Interviewer: The starting design is a nanobody against a DUF4974 domain-containing protein from Emticicia.

Target: MSTHFNRNEEVLHALQKYKVAYTNIAVSEGQKDLTITLEKEADPSNLRQFISYLSALNLHFKSSFQSQTGLLNIIVY

Nanobody: QVQLQESGGGLVQPGGSLRLSCAASGDMSEFLLMGWYRQSPGKQRELVATINSRGFTKHVYSVKGRFTISRENAKNAWYLQMNSLKPEDTGVYYCHAILRSNSESWGQGTQVTVSS

How does it sit?

Designer: Its CDR1 and CDR2 loops lie along the target's helix from N8 to Q16, framework residues meet target Y22 and N24, and CDR3 reaches both the helix and the strand around I25. Numbering is sequential along each chain, not an antibody scheme. All structures and outcomes here are computed predictions, not measurements.

Interviewer: What does the nanobody substitution F56L do?

Designer: F56, in CDR2, rests against target H13 and Q16. With leucine, predicted affinity rises sharply, making this the working design. L56 still touches Q16, and binder N52 gains a hydrogen bond to the target's L12 backbone. A smaller side chain may let the loop settle closer.

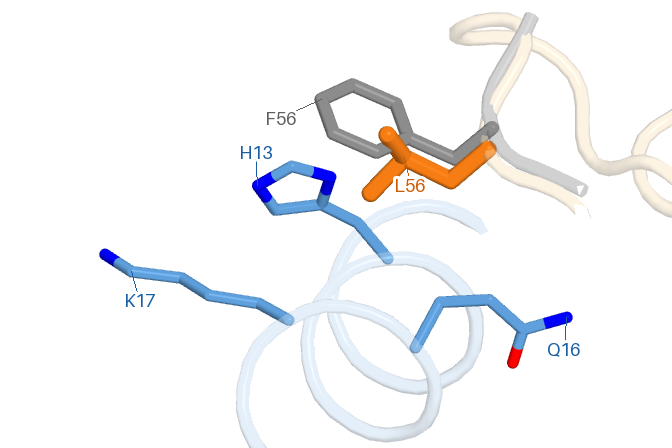
F56L, with the old side chain gray, the new one orange, and target H13, Q16 and K17 blue. Each close-up shows one of several predicted models, with close polar atoms joined by dashes; only those that persist from model to model count as bonds in the text.

Interviewer: And R100Y, in CDR3?

Designer: R100 forms a salt bridge with target E9. The variant is predicted to bind far more weakly. Tyrosine touches target N6 and hydrogen-bonds to E9, but binder N52 loses its bond. Positive charge probably matters here.

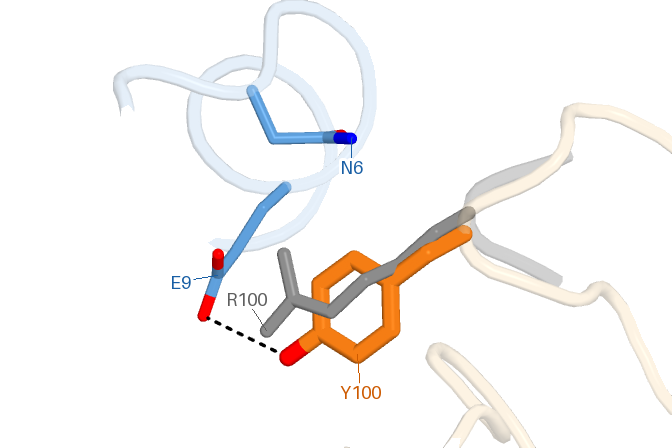
R100Y beside target N6 and E9.

Interviewer: What about R54N/R100S/S103D?

Designer: R54, in CDR2, pairs with target E10 and leans on H13, R100 pairs with E9, and S103, in CDR3, grazes V27. Predicted affinity falls steeply, and no reliable pose emerges. Making the binder more negative near those glutamates may be responsible, though no substitution is isolated.

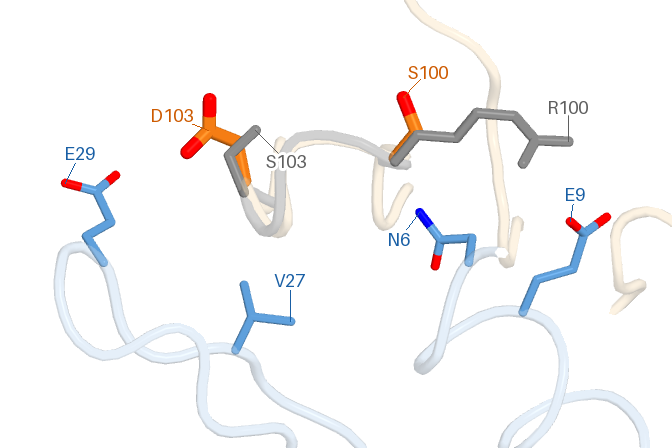
R100S/S103D laid onto the earlier design's pose, with target N6, E9, V27 and E29.

Interviewer: And R54L alone?

Designer: This replaces the arginine at target E10 and H13. There is a large decrease in predicted affinity. Leucine keeps the H13 contact, but the salt bridge goes, as do bonds from binder T50 and N52 to the helix. E10 seems to need a polar partner.

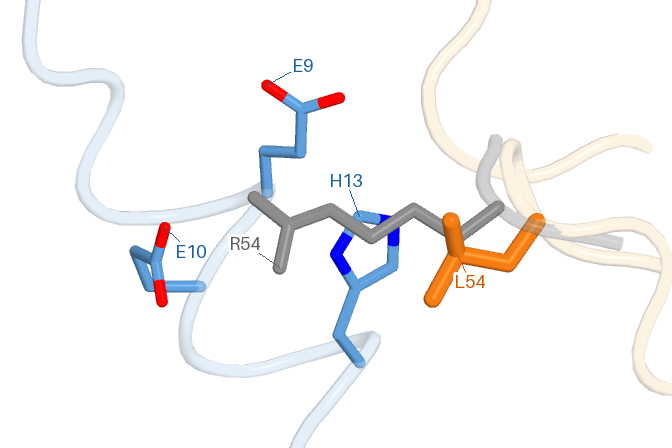
R54L beside target E9, E10 and H13.

Interviewer: How does L56H fare?

Designer: L56 lies against target Q16. With histidine, predicted affinity falls. The Q16 contact survives, but the binder loses N52's hydrogen bond and R54's salt bridge, so a ring here may unsettle the loop.

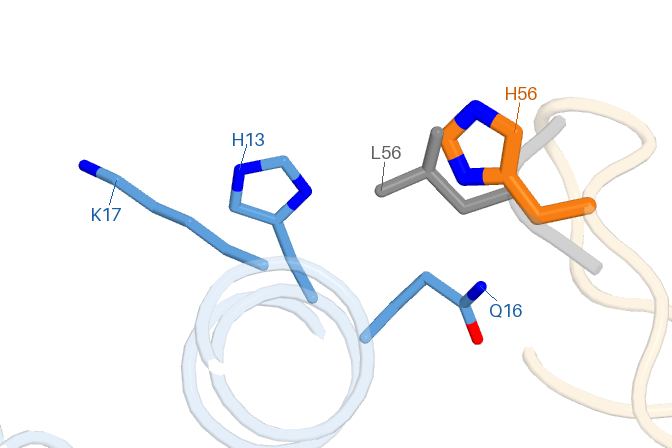
L56H beside target H13, Q16 and K17.

Interviewer: What happens with R100E?

Designer: It reverses the charge paired with target E9. The design is predicted to bind much more weakly and cannot be placed with confidence. Repulsion between the glutamates is a likely cause.

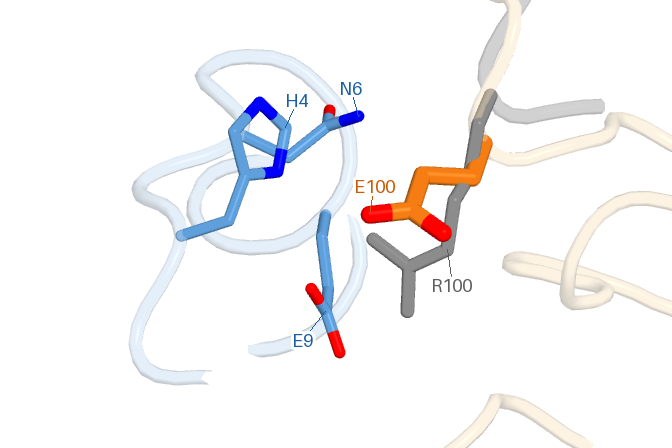
R100E beside target H4, N6 and E9.

Interviewer: And K58Y, in CDR2?

Designer: K58 touches target Y22 and forms a salt bridge with E39. Predicted affinity increases greatly, and the substitution joins the working design. Tyrosine lies against target Q16, A21 and Y22 and hydrogen-bonds to the Y22 backbone. That broader fit apparently outweighs the lost charge pair.

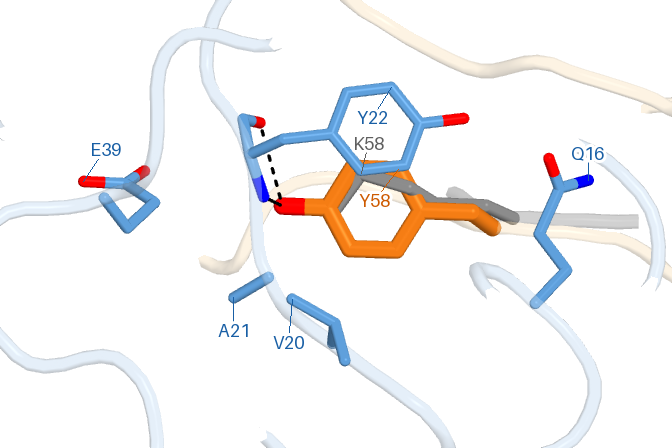
K58Y among target Q16, V20, A21, Y22 and E39.

Interviewer: What does L33P do in CDR1?

Designer: L33 nestles against target L12 and I25. Predicted affinity falls sharply. Proline keeps only L12, and despite new hydrogen bonds elsewhere, binder T50 and N52 lose contacts. It probably covers this hydrophobic patch less well and may distort the loop.

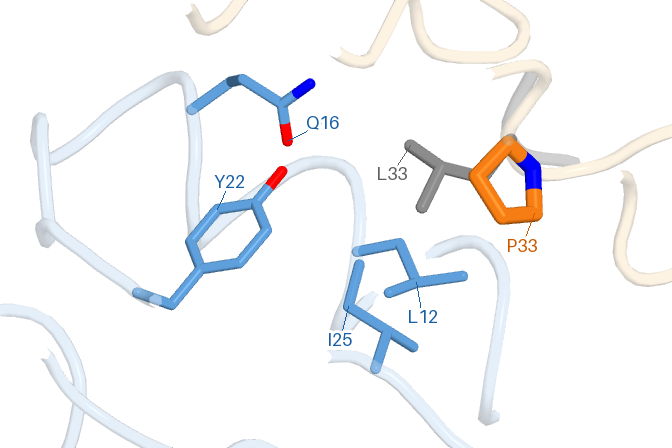
L33P near target L12, Q16, Y22 and I25.

Interviewer: And L33N/T50D/I98L?

Designer: L33 covers target L12 and I25, T50 in CDR2 hydrogen-bonds to Q16 and Y22, and I98 in CDR3 touches I25. The combination is predicted to bind far more weakly. D50 keeps those bonds, but N33 retains only L12 and L98 shifts to target V27. Uncovering the I25 side chain could explain it, as could burying a charge.

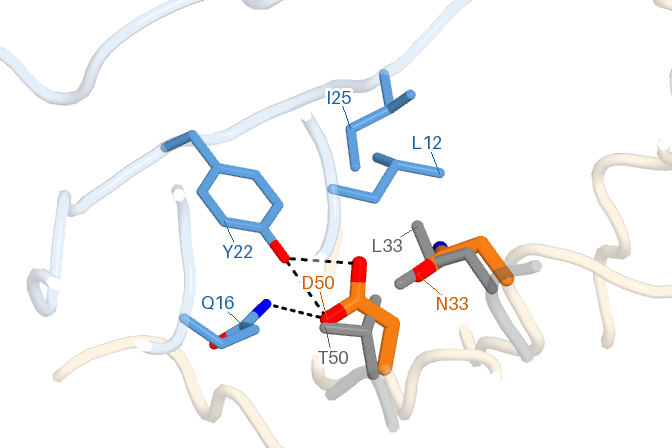
L33N/T50D near target L12, Q16, Y22 and I25.

Interviewer: What about R54Y?

Designer: The arginine still engages target E10 and H13. Predicted affinity is about unchanged, so R54 stays. Tyrosine lies against E9 and H13 and hydrogen-bonds to E10, suggesting that a long polar side chain can stand in for the charge.

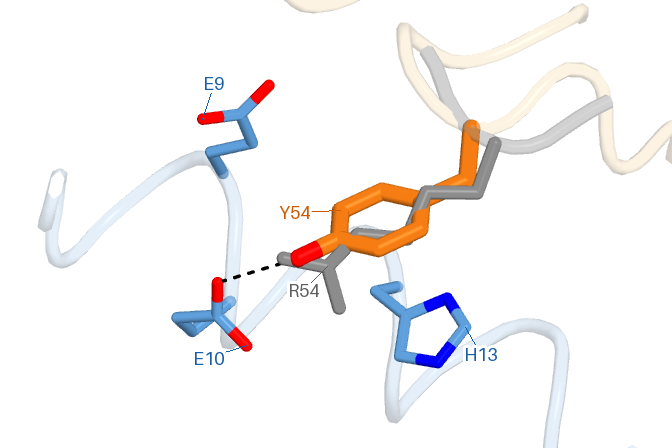
R54Y beside target E9, E10 and H13.

Interviewer: How does the trial of T57D/Y58L/S103I go?

Designer: T57, in CDR2, skims target Q16, Y58 spans Q16, A21 and Y22, and S103 brushes V27. Predicted affinity decreases greatly. D57 stays peripheral, I103 finds no lasting contact, and L58 touches only Y22, without the backbone bond. Losing tyrosine is a plausible cause, though it is not isolated.

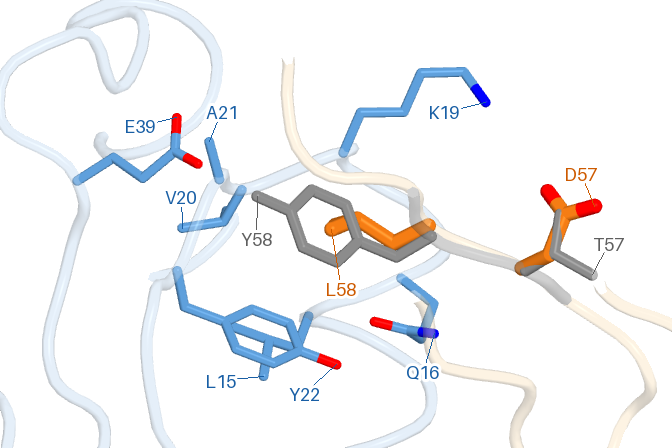
T57D/Y58L with target residues including Q16, A21 and Y22.

Interviewer: And L56I/T57Q/S103W?

Designer: L56 now touches target Q16 and K17, its backbone bonding to Q16, while T57 and S103 hardly reach the target. Predicted affinity holds about level, and none is kept. I56 touches Q16, Q57 supplies a backbone bond to it, and W103 meets target E29. Gains elsewhere may offset the loss of binder N52's bond.

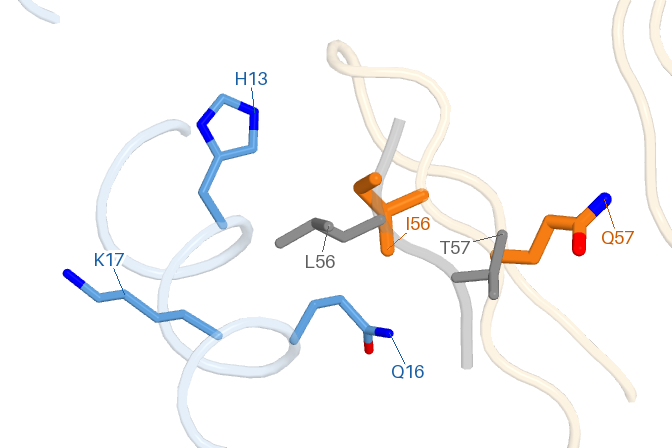
L56I/T57Q beside target H13, Q16 and K17.

Interviewer: What does L32I do?

Designer: L32, in CDR1, sits against target N8 and E9. Predicted affinity barely moves, so leucine stays. Isoleucine adds target L12, and binder I98 reaches V27, but these contacts bring no evident benefit.

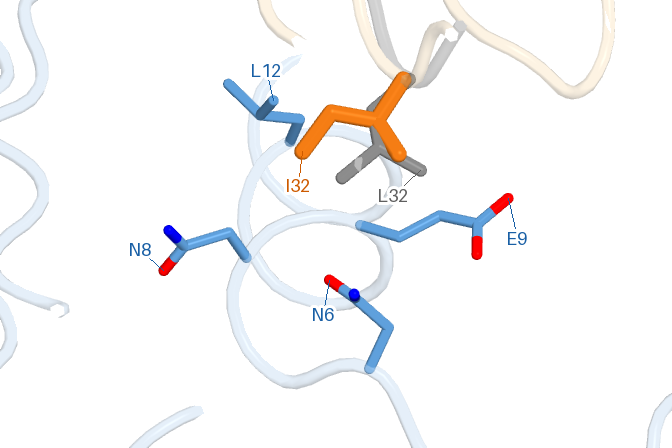
L32I beside target N6, N8, E9 and L12.

Interviewer: And M28L/L32I/N52D?

Designer: M28, in CDR1, has no stable target contact, L32 meets N8 and E9, and N52, in CDR2, bonds to the L12 backbone and touches Q16. This variant is predicted to bind more tightly and becomes the working design. L28 remains uninvolved, I32 adds L12, and D52 bonds to target H13 instead. Binder Y37 gains a bond to the I25 backbone, while Y58 leaves Q16. Since L32I alone was neutral, N52D is a plausible contributor, but the credit belongs to the set.

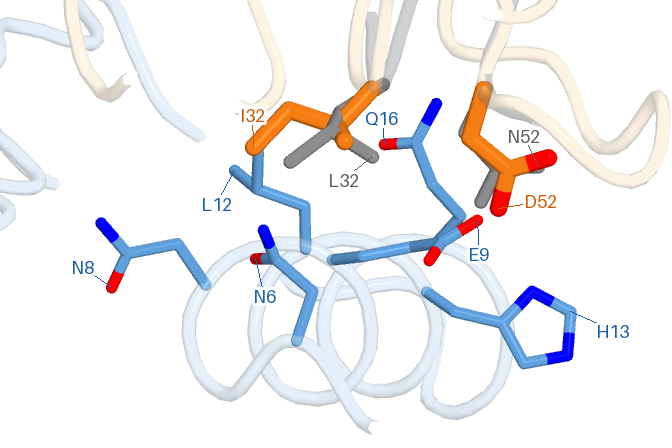
L32I/N52D with target residues including N8, E9, L12, H13 and Q16.

Interviewer: What about S53E/Y58M/I98K?

Designer: S53, in CDR2, hydrogen-bonds to target E9, Y58 holds A21 and Y22, and I98 covers I25 and V27. Predicted affinity falls a long way, with no dependable pose. An acid beside E9, a missing ring and a charge on a hydrophobic patch could each contribute.

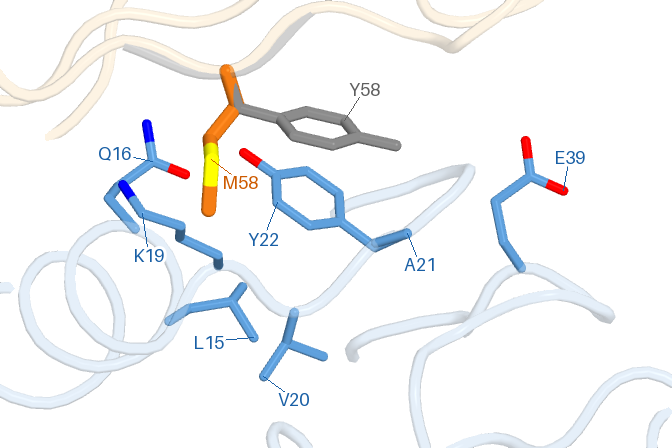
Y58M laid onto the earlier design's pose, with target residues including A21 and Y22.

Interviewer: And S103G?

Designer: S103 only brushes target V27 and E29. Predicted affinity stays much the same, and serine is retained. Glycine makes no persistent contact, but there was probably little to lose.

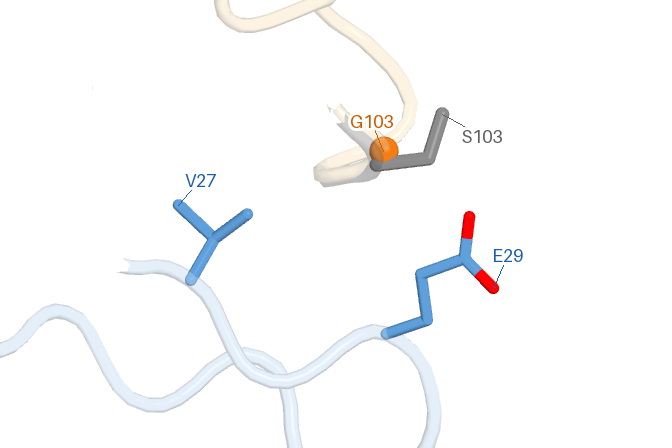
S103G near target V27 and E29.

Interviewer: How does T50A fare?

Designer: T50 hydrogen-bonds to target Q16 and Y22 and rests against the latter. Predicted affinity decreases. Alanine bonds to Q16 through its backbone but loses Y22, so threonine's hydroxyl and bulk seem useful.

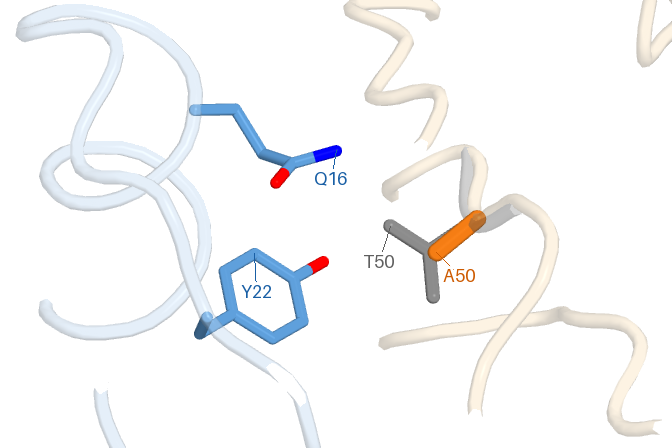
T50A beside target Q16 and Y22.

Interviewer: And S103K?

Designer: The serine sits at the fringe, by target V27 and E29. There is no clear change in predicted affinity, so it stays. Lysine merely grazes V27 and forms no salt bridge with E29, perhaps facing solvent.

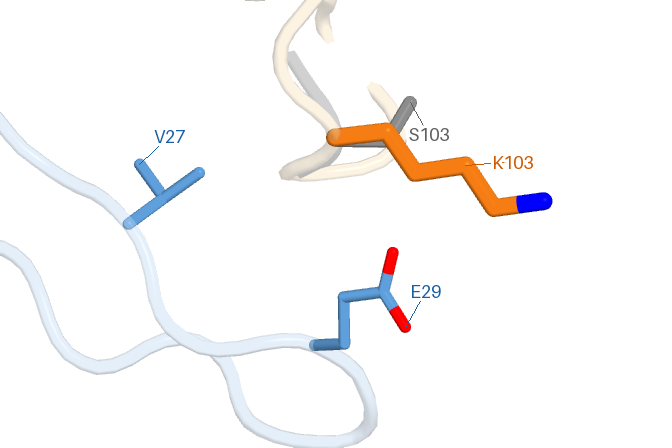
S103K near target V27 and E29.

Interviewer: What does R100K do?

Designer: R100 pairs with target E9, and its backbone bonds to N6. Predicted affinity is essentially unchanged, and arginine remains. Lysine keeps that backbone bond and lies against N6 without the salt bridge, while binder N102 gains a hydrogen bond and Y37 loses one. Positive charge nearby may matter more than the exact pairing.

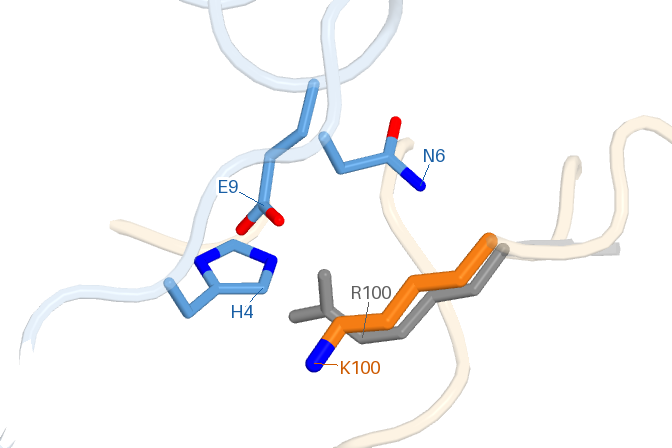
R100K beside target H4, N6 and E9.

Interviewer: Which design is best overall?

Designer: The one carrying M28L/L32I/N52D/F56L/K58Y. It has a confidently modelled interface and is predicted to bind far more tightly than the start.

Its sequence is: QVQLQESGGGLVQPGGSLRLSCAASGDLSEFILMGWYRQSPGKQRELVATIDSRGLTYHVYSVKGRFTISRENAKNAWYLQMNSLKPEDTGVYYCHAILRSNSESWGQGTQVTVSS

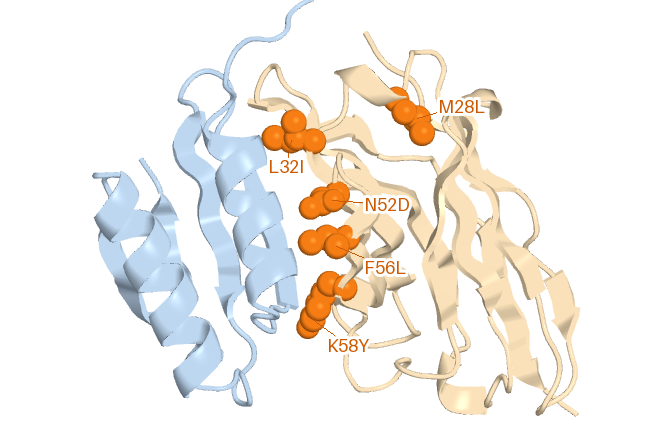
The final complex, with the target pale blue, the binder pale orange, and side chains that differ from the start as orange spheres.

Interviewer: What does this target want from a binder?

Designer: The predictions most clearly favor leucine over a ring at binder position 56, against target Q16, and tyrosine at 58, against A21 and Y22. The target's acidic E9 and E10 are best met by a positive residue at 100 and a long hydrogen-bond donor, arginine or tyrosine, at 54. Its L12, I25 and V27 appear to suit hydrophobic side chains at 32, 33 and 98. Threonine at 50 serves Q16 and Y22, while aspartate at 52, facing H13, has support only in combination. Position 103 tolerates variety.

The predictions argue against acid near E9, leucine at 54, proline at 33, alanine at 50, and combinations that uncover I25 or give up the tyrosine at 58.